Q: A tryptophan, the only one in this type II toxin-antitoxin RelE/ParE family toxin from Cyclobacteriaceae, sits on a strand beside the site's helices. The binder is an antibody Fv.

Target: MGKPEIIWDVKARNSLKKQIDHIKKDSLQAAEKIRDDIFDILDDLPANPLKFPSDKFKTDNDGNSRAFEKHGLRIAYLVSESYIKILRVRHVKQEPQQY

Starting Fv: VH: QVQLQQSGAELVKPGASVKLSCKASGYTYNFLFIYWVKQRPGQGLEWIGEIDYYNGRTNFNEKFKSKATLTVDKSSSTAYMQLSSLTSEDSAVYYCTRTFLDEYWGQGTLVTVSA VL: DIQMTQSPASLSVSVGETVTITCRASENIDGNLAWYQQKQGKSPQLLVYAADNLDDGVPSRFSGSGSGTQYSLKINSLQSEDFGSYYCQHYSNDTSTFGGGTKLEIK

Co-folded model of the target and the binder:
């Protein structure tokens, strides 16, 4: 069985772009650093999909909805046999929502 | 700074195949999508299909499923589109684009199909 | 594939006017819609993503709106550099489709 591949929910892609674009207004270098650091984490994630804690904002979580925080962003993902799906990206200062 | 350099203009005969290239320079992401767009002279944009740069999965507009084949070569940061069984309807400019977070477009490659 | 119906096909307007271009999807695309601008002889450029988010560097006179199957691009107080062609694009599933385009010409 191969490593699960990363796929992106469209809303998560839109949210990450919005966050990165906001940072770019102040510093292109900071935006690139944050982007690169997040993708470095995601590049390593298929080797150990359950590396980060269960997502406490997921209702009825069976342990496969996970999240990590980096540079003030919280990234939630779902682990499945063949894929890891990036579900949500939000700034940690934004009010969290159950889902 | 990401730039997309597309291969040069092609003049080809009906029934032939052509392989277009789209080379990225600058930093690349592991989770990039590359998609291709057709534009006939004086016409609008048509989405052909996409390839996930990291895992090679493809999705196509139904119209182009039997016309176009998409591949990537990660070692050279180059995406390719092969167009088969060319007809005059395939004469167009073809753009590649890298999307997801930042959107970058190639300069376009003119393909002219002429007997 | 989801069909995108864009209107109008062309507009002839003056600098300083406000225009609205519309796009209708054949099924719900849940706000997963982009707007592009294309100048003569140039590659398209992204203006709006996710229906109403301006791409980095896009002037605030552009705005997107809409939900479900109906979407609009509004350009307030047109500038001379805004003339060109405009396209909507959905990306709500594994495939994508462009609208037919709107040519914006100087009156």
């Amino acid at each position: 069985m191969g490593k699960p591949e990363i796929i992106w929910d469209v809303k998560a892609r839109n949210s990450l772009k919005k966050q990165i674009d906001h940072i770019k207004k102040d510093s292109l270098q900071a935006a690139e650093k944050i982007r690169d650091d997040i993708f470095d984490i995601l590049d390593d994630l298929p080797a150990n999909p359950l590396k980060f804690p269960s997502d406490k904002f997921k209702t009825d979580n069976d342990g496969n909805s996970r999240a990590f925080e980096k540079h003030g962003l919280r990234i939630a993902y779902l682990v499945s046999e063949s894929y890891i799906k990036i579900l949500r990206v939000r700034h940690v200062k934004q009010e969290p929502q159950q889902y | 700074q990401v730039q997309l350099q597309q291969s040069g203009a092609e003049l080809v005969k009906p029934g032939a195949s052509v392989k277009l290239s789209c080379k990225a320079s600058g930093y690349t992401y592991n989770f990039l999508f590359i998609y291709w767009v057709k534009q006939r002279p004086g016409q609008g944009l048509e989405w052909i299909g996409e390839i996930d740069y990291y895992n090679g999965r493809t999705n196509f507009n139904e119209k182009f499923k039997s016309k176009a084949t998409l591949t990537v070569d990660k070692s050279s940061s180059t995406a390719y589109m092969q167009l088969s069984s060319l007809t005059s309807e395939d004469s167009a400019v073809y753009y590649c684009t890298r999307t997801f977070l930042d959107e970058y477009w190639g300069q376009g490659t003119l393909v002219t199909v002429s007997a | 594939d989801i069909q995108m119906t864009q209107s109008p096909a062309s507009l002839s307007v003056s600098v300083g006017e406000t225009v609205t271009i519309t796009c209708r999807a054949s099924e719900n695309i849940d706000g997963n819609l982009a707007w592009y601008q294309q100048k003569q002889g140039k590659s398209p450029q992204l203006l709006v993503y996710a229906a109403d988010n301006l791409d980095d560097g896009v002037p605030s006179r552009f705005s997107g709106s809409g939900s479900g199957t109906q979407y609009s691009l509004k350009i307030n107080s047109l500038q001379s550099e805004d003339f060109g062609s405009y396209y909507c694009q959905h990306y709500s599933n594994d495939t994508s489709t462009f609208g037919g385009g709107t040519k914006l010409e100087i009156k």

How should its mutants be read?

A: The structures, and every verdict on binding, are computed rather than measured. HC and LC mark the antibody's heavy and light chains, numbered sequentially; residues without a chain label are the target's.

Q: LC N32, in CDR-L1, touches V10 and hydrogen-bonds to N14. Is binding lost with LC N32V?

A: Yes, predicted binding declines sharply, and no reliable pose emerges. Valine's branching near the backbone may suit this spot poorly.

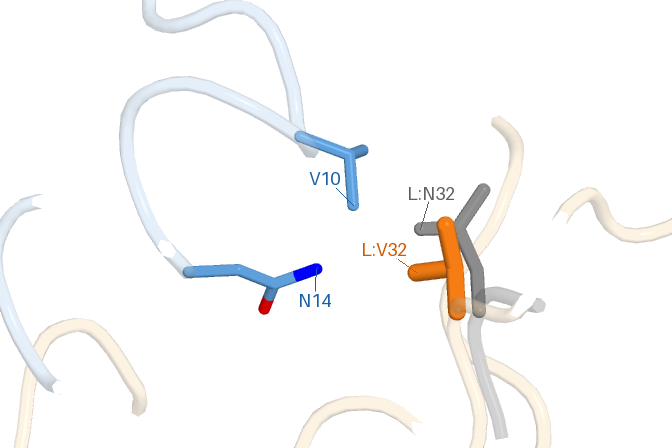
LC N32V overlaid on the earlier pose near V10 and N14, with the old side chain gray, the new orange and the target blue. Each close-up shows one of several predicted models, with close polar atoms joined by dashes; the text goes by what most predictions agree on, which may be fewer bonds.

Q: LC D56, in CDR-L2, grazes D21 and K24. What would you expect from LC D56N?

A: Expect stronger binding; this becomes the current lead. The asparagine settles against D21, probably because the like-charge repulsion is gone.

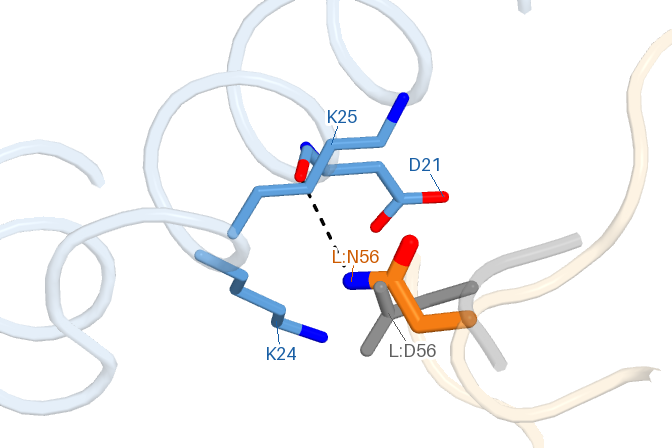
LC D56N near D21, K24 and K25.

Q: HC F31 rests on I6, F39 and L42, while HC R57 salt-bridges E5 and LC D30 salt-bridges K11. Would HC F31L, HC R57I and LC D30G together make a stronger or weaker binder?

A: Much weaker, by prediction, with no dependable pose. Losing an aromatic ring and both charge pairs at once may remove too much support.

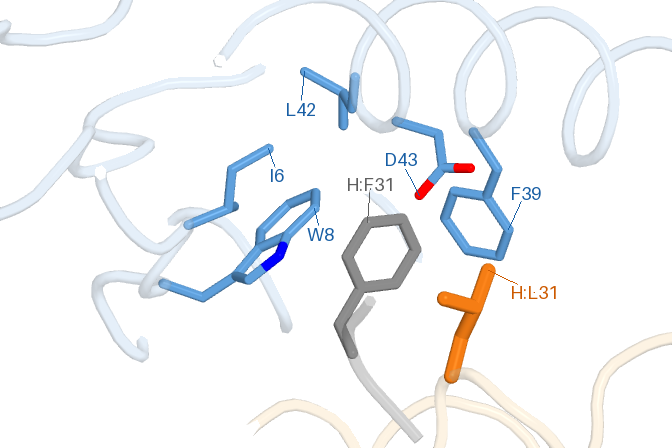
HC F31L overlaid on the earlier pose near I6, W8, F39, L42 and D43.

Q: HC F100, in CDR-H3, contacts W8, R13 and F39; LC S92 brushes V10. True or false: HC F31Y, HC F100Y and LC S92R would favor binding.

A: False; they strongly disfavor it in the model. HC Y100 keeps only R13, and the other two make no lasting contact. Arginine near basic K11 and R13, or a hydroxyl among hydrophobic groups, could be responsible.

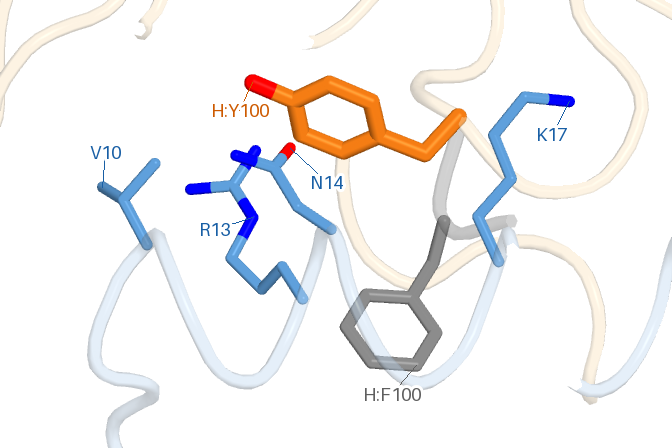
HC F100Y near V10, R13, N14 and K17, with the old binder overlaid on the new pose.

Q: HC D102 salt-bridges K24 but lies near D21. Is the HC F31Y, HC D102E mutant a weaker or stronger partner?

A: Stronger, the prediction suggests, and it takes the lead. HC Y31 keeps the phenylalanine's contacts, adds W8 and hydrogen-bonds to D43's side chain and backbone. The longer HC E102 pairs with both K24 and R35. Either could contribute.

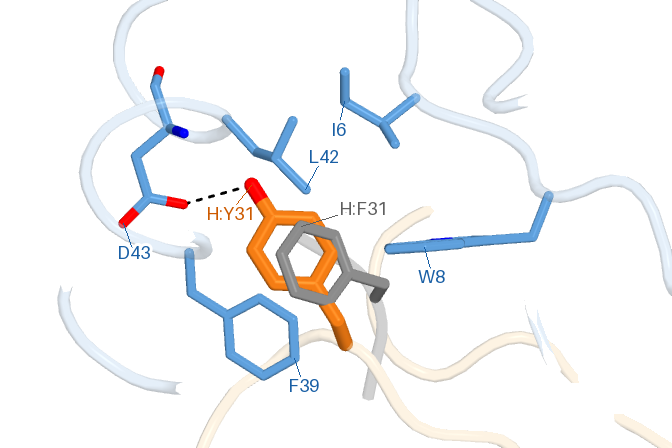
HC F31Y near I6, W8, F39, L42 and D43.

Q: HC Y54 lies against E5 and I6, LC N53 against K18, and LC N56 against D21. Is binding lost with HC Y54R, LC N53T and LC N56D?

A: Yes, predicted binding declines. The threonine keeps K18, but the arginine and aspartate only skim the target, and HC Y31 loses I6 and W8. Looser packing along the strand may matter.

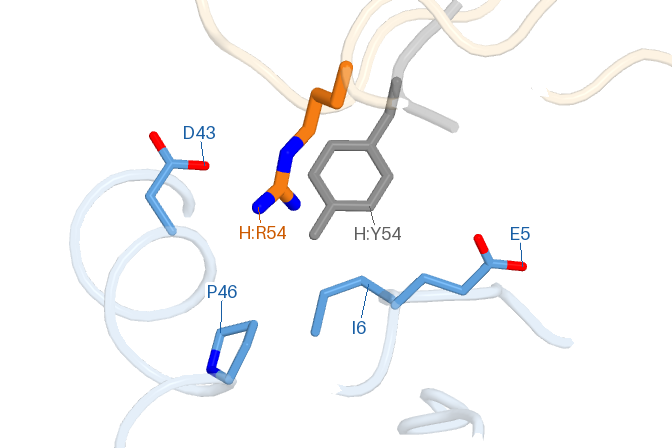
HC Y54R near E5, I6, D43 and P46.

Q: HC F33 touches R13. Framework residue LC Y49 contacts K17 and K18, hydrogen-bonding to D21 and K18's backbone. What would you expect from HC F33V, LC Y49H and LC N56R?

A: Expect much weaker binding. The pose shifts: valine hardly reaches R13, histidine holds only D21, and arginine reaches L28 and K24's backbone. The smaller side chains probably give up useful packing.

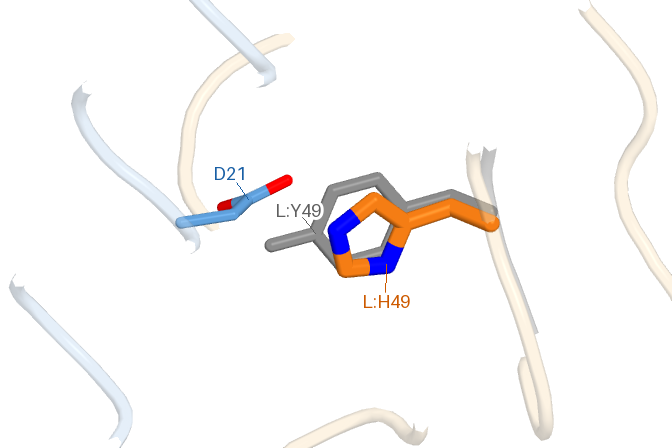
LC Y49H near D21, with the old binder overlaid on the new pose.

Q: HC Y29 leans on R35 and F39. HC L101 touches both, plus L16 and K17. Stronger or weaker with HC Y29Q and HC L101Y?

A: Weaker, as modelled. Glutamine keeps only F39, and tyrosine trades L16 for I20. Leucine may fit better between these helices, though the lost ring at HC 29 could also matter.

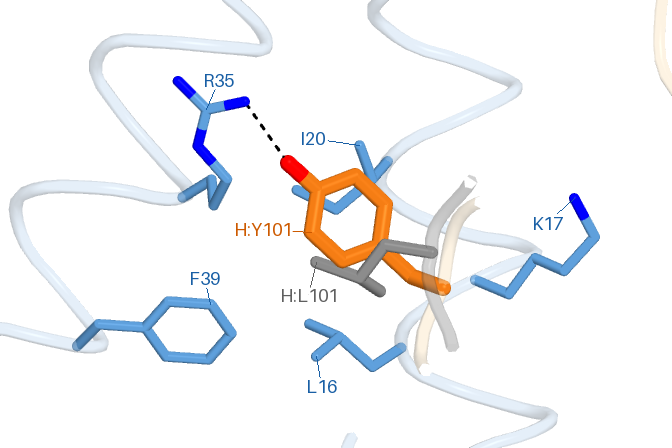
HC L101Y near L16, K17, I20, R35 and F39.

Q: HC F100 now touches W8, R13 and L16. True or false: HC Y29W, HC F100W and HC E102I would favor binding.

A: False; predicted binding falls steeply. HC W29 trades R35 for D36, HC W100 adds K17 and F39, and HC I102 spreads from I20 to E32. The extra contact apparently cannot offset the lost K24 and R35 salt bridges, or possible crowding.

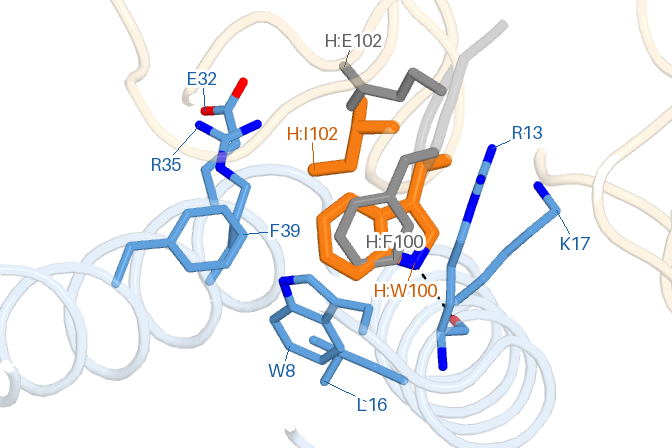
HC F100W and HC E102I near W8, R13, L16, K17, E32, R35 and F39.

Q: HC Y27 and HC E103 make no persistent contact; LC Y91 touches V10 and hydrogen-bonds to N14. Is the HC Y27H, HC E103F, LC Y91Q mutant a weaker or stronger partner?

A: Stronger in the model, so all three carry forward. The histidine stays clear, phenylalanine meets K17, and glutamine keeps only V10. Elsewhere, HC E50 pairs with R13 and HC Y54 bonds to D43. These gains may outweigh the N14 hydrogen bonds lost by LC 91 and LC N32.

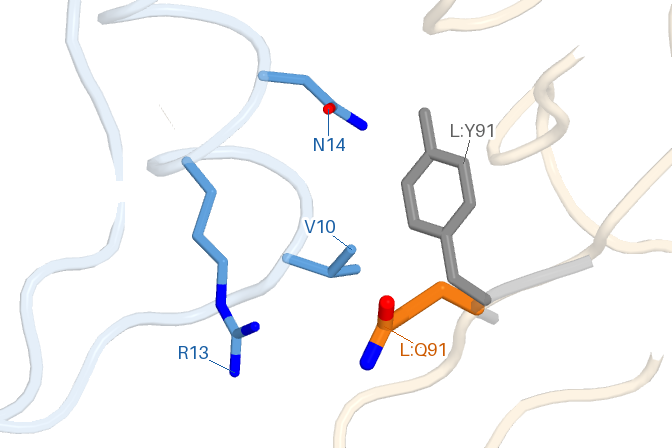
LC Y91Q near V10, R13 and N14.

Q: LC D55 salt-bridges K17, close to D21. Is binding lost with LC D55K and HC F100I, at the W8 contact?

A: Yes, predicted binding drops greatly. Isoleucine keeps W8 and R13 but loses L16, and lysine finds no stable partner. Poorer filling and repulsion from K17 are both plausible.

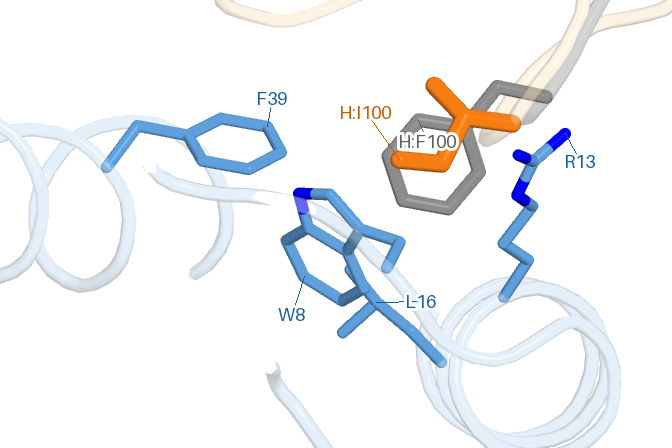
HC F100I near W8, R13, L16 and F39.

Q: HC F33 now contacts W8 and R13. What would you expect from HC F33L, with HC L101F between the helices and LC Y49L beside K17 and K18?

A: Expect far weaker binding. HC L33 just brushes R13, HC F101 gains I20 but loses F39 and its bond to K17, and LC L49 moves toward N14. The HC E50 salt bridge also goes, so weakened contact around R13 may contribute.

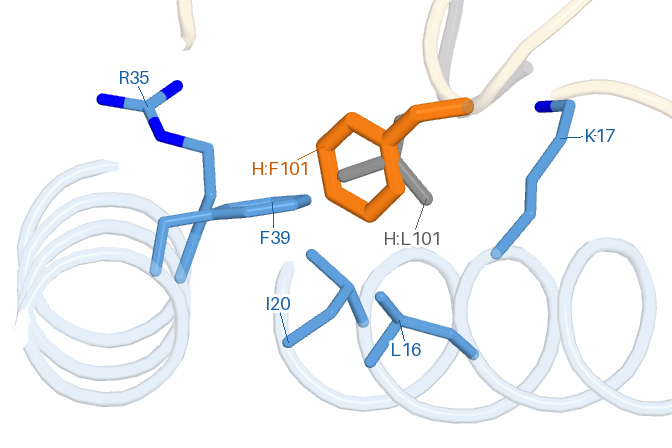
HC L101F near L16, K17, I20, R35 and F39.

Q: LC N32 now touches only V10, and LC N56 still meets D21. Stronger or weaker with LC N32L and LC N56D?

A: Neither; the prediction is comparable, and the current lead stays. Leucine moves to K11, and aspartate pulls back from D21. Asparagine seems dispensable at both positions here, so valine's earlier cost may reflect shape.

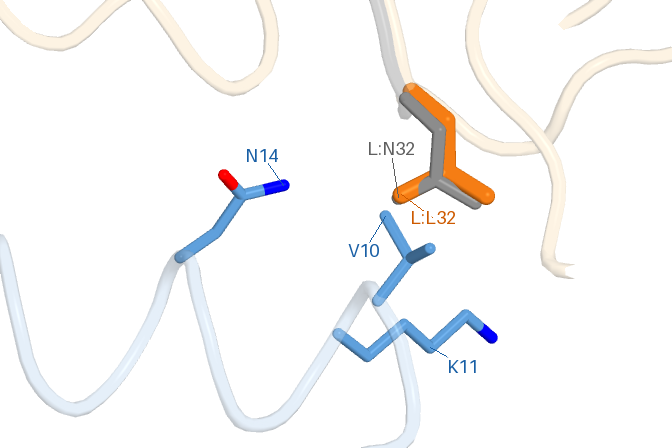
LC N32L near V10, K11 and N14.

Q: HC Y31 bonds to D43, and LC N53 touches K18. True or false: HC Y31F, LC N53T and LC N56D would favor binding.

A: False; they are predicted to disfavor it. Phenylalanine loses W8 and D43, threonine bonds to K18, and aspartate again withdraws. The missing hydroxyl is a likely cause, though it is not isolated.

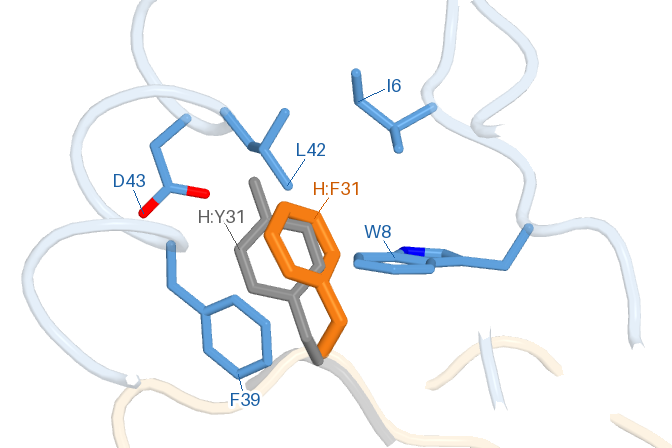
HC Y31F near I6, W8, F39, L42 and D43.

Q: LC Y49 contacts K17 and K18 and bonds to D21. Is LC Y49F a weaker or stronger partner?

A: Apparently neither, by prediction. The ring keeps both lysines, suggesting the D21 hydrogen bond adds little.

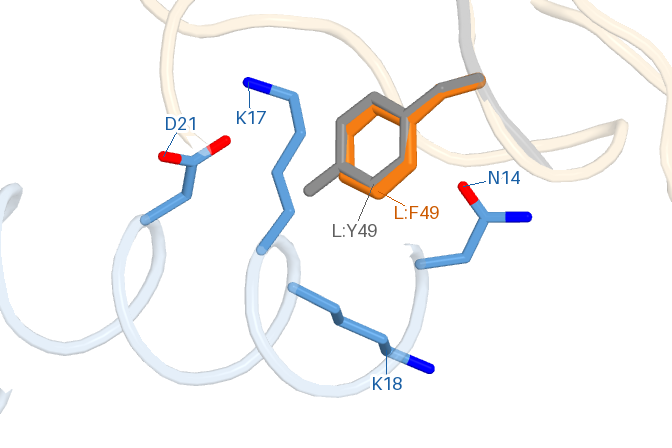
LC Y49F near N14, K17, K18 and D21.

Q: Is binding lost with LC N53Q, at the K18 contact, and LC D55S, at the K17 salt bridge?

A: No, predicted binding is preserved. Glutamine keeps K18, while serine loses contact. Relief from D21's like charge may balance the lost bridge.

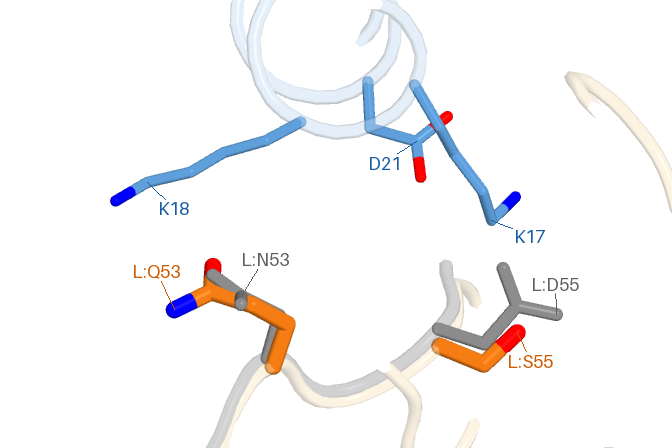
LC N53Q and LC D55S near K17, K18 and D21.

Q: LC N93, in CDR-L3, hydrogen-bonds to D9 and V10's backbone. What would you expect from LC N93S?

A: Expect roughly unchanged binding. Serine keeps the V10 bond, so the D9 contact seems expendable.

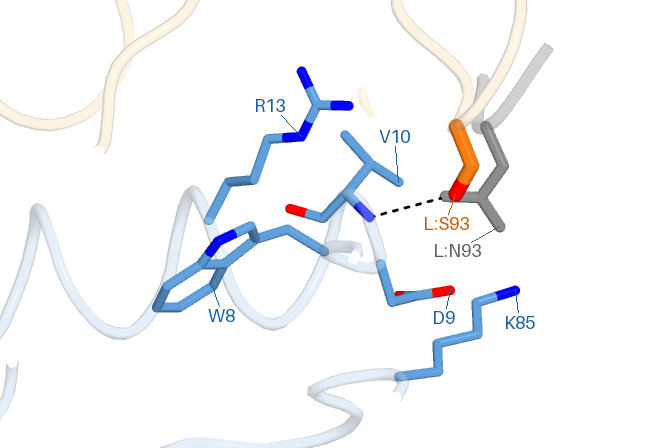
LC N93S near W8, D9, V10, R13 and K85.

Q: Which design comes out best?

A: The one carrying HC Y27H, HC F31Y, HC D102E, HC E103F, LC D56N and LC Y91Q. It is predicted to bind far better than the start, with a confidently modelled interface.

Final Fv: VH: QVQLQQSGAELVKPGASVKLSCKASGHTYNYLFIYWVKQRPGQGLEWIGEIDYYNGRTNFNEKFKSKATLTVDKSSSTAYMQLSSLTSEDSAVYYCTRTFLEFYWGQGTLVTVSA VL: DIQMTQSPASLSVSVGETVTITCRASENIDGNLAWYQQKQGKSPQLLVYAADNLDNGVPSRFSGSGSGTQYSLKINSLQSEDFGSYYCQHQSNDTSTFGGGTKLEIK

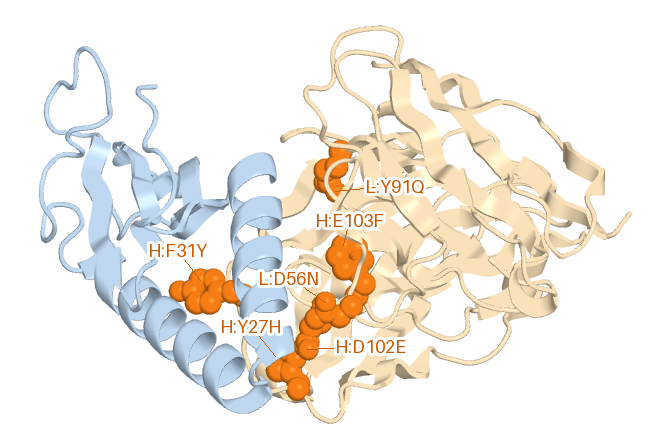
The final complex, with the target pale blue, the binder pale orange and changed side chains as orange spheres.

Q: What does this target want from a binder?

A: The predictions favor a hydrophobic heavy-chain core: tyrosine at HC 31 spanning I6, W8, F39, L42 and D43, phenylalanines at HC 33 and HC 100 against W8 and R13, leucine at HC 101 between the helices, and tyrosine at HC 29 on R35 and F39. Around it, they favor acids at HC 102 and HC 50 facing K24 and R13, an aromatic ring at LC 49, and perhaps a neutral LC 56 beside D21. LC 53, LC 55 and LC 93 tolerate some polar replacements.

They disfavor valine at LC 32 and mutants that resize the core, strip several salt bridges or add positive charge near the lysine-rich helix. Most of that evidence comes from combined replacements, so individual contributions remain uncertain.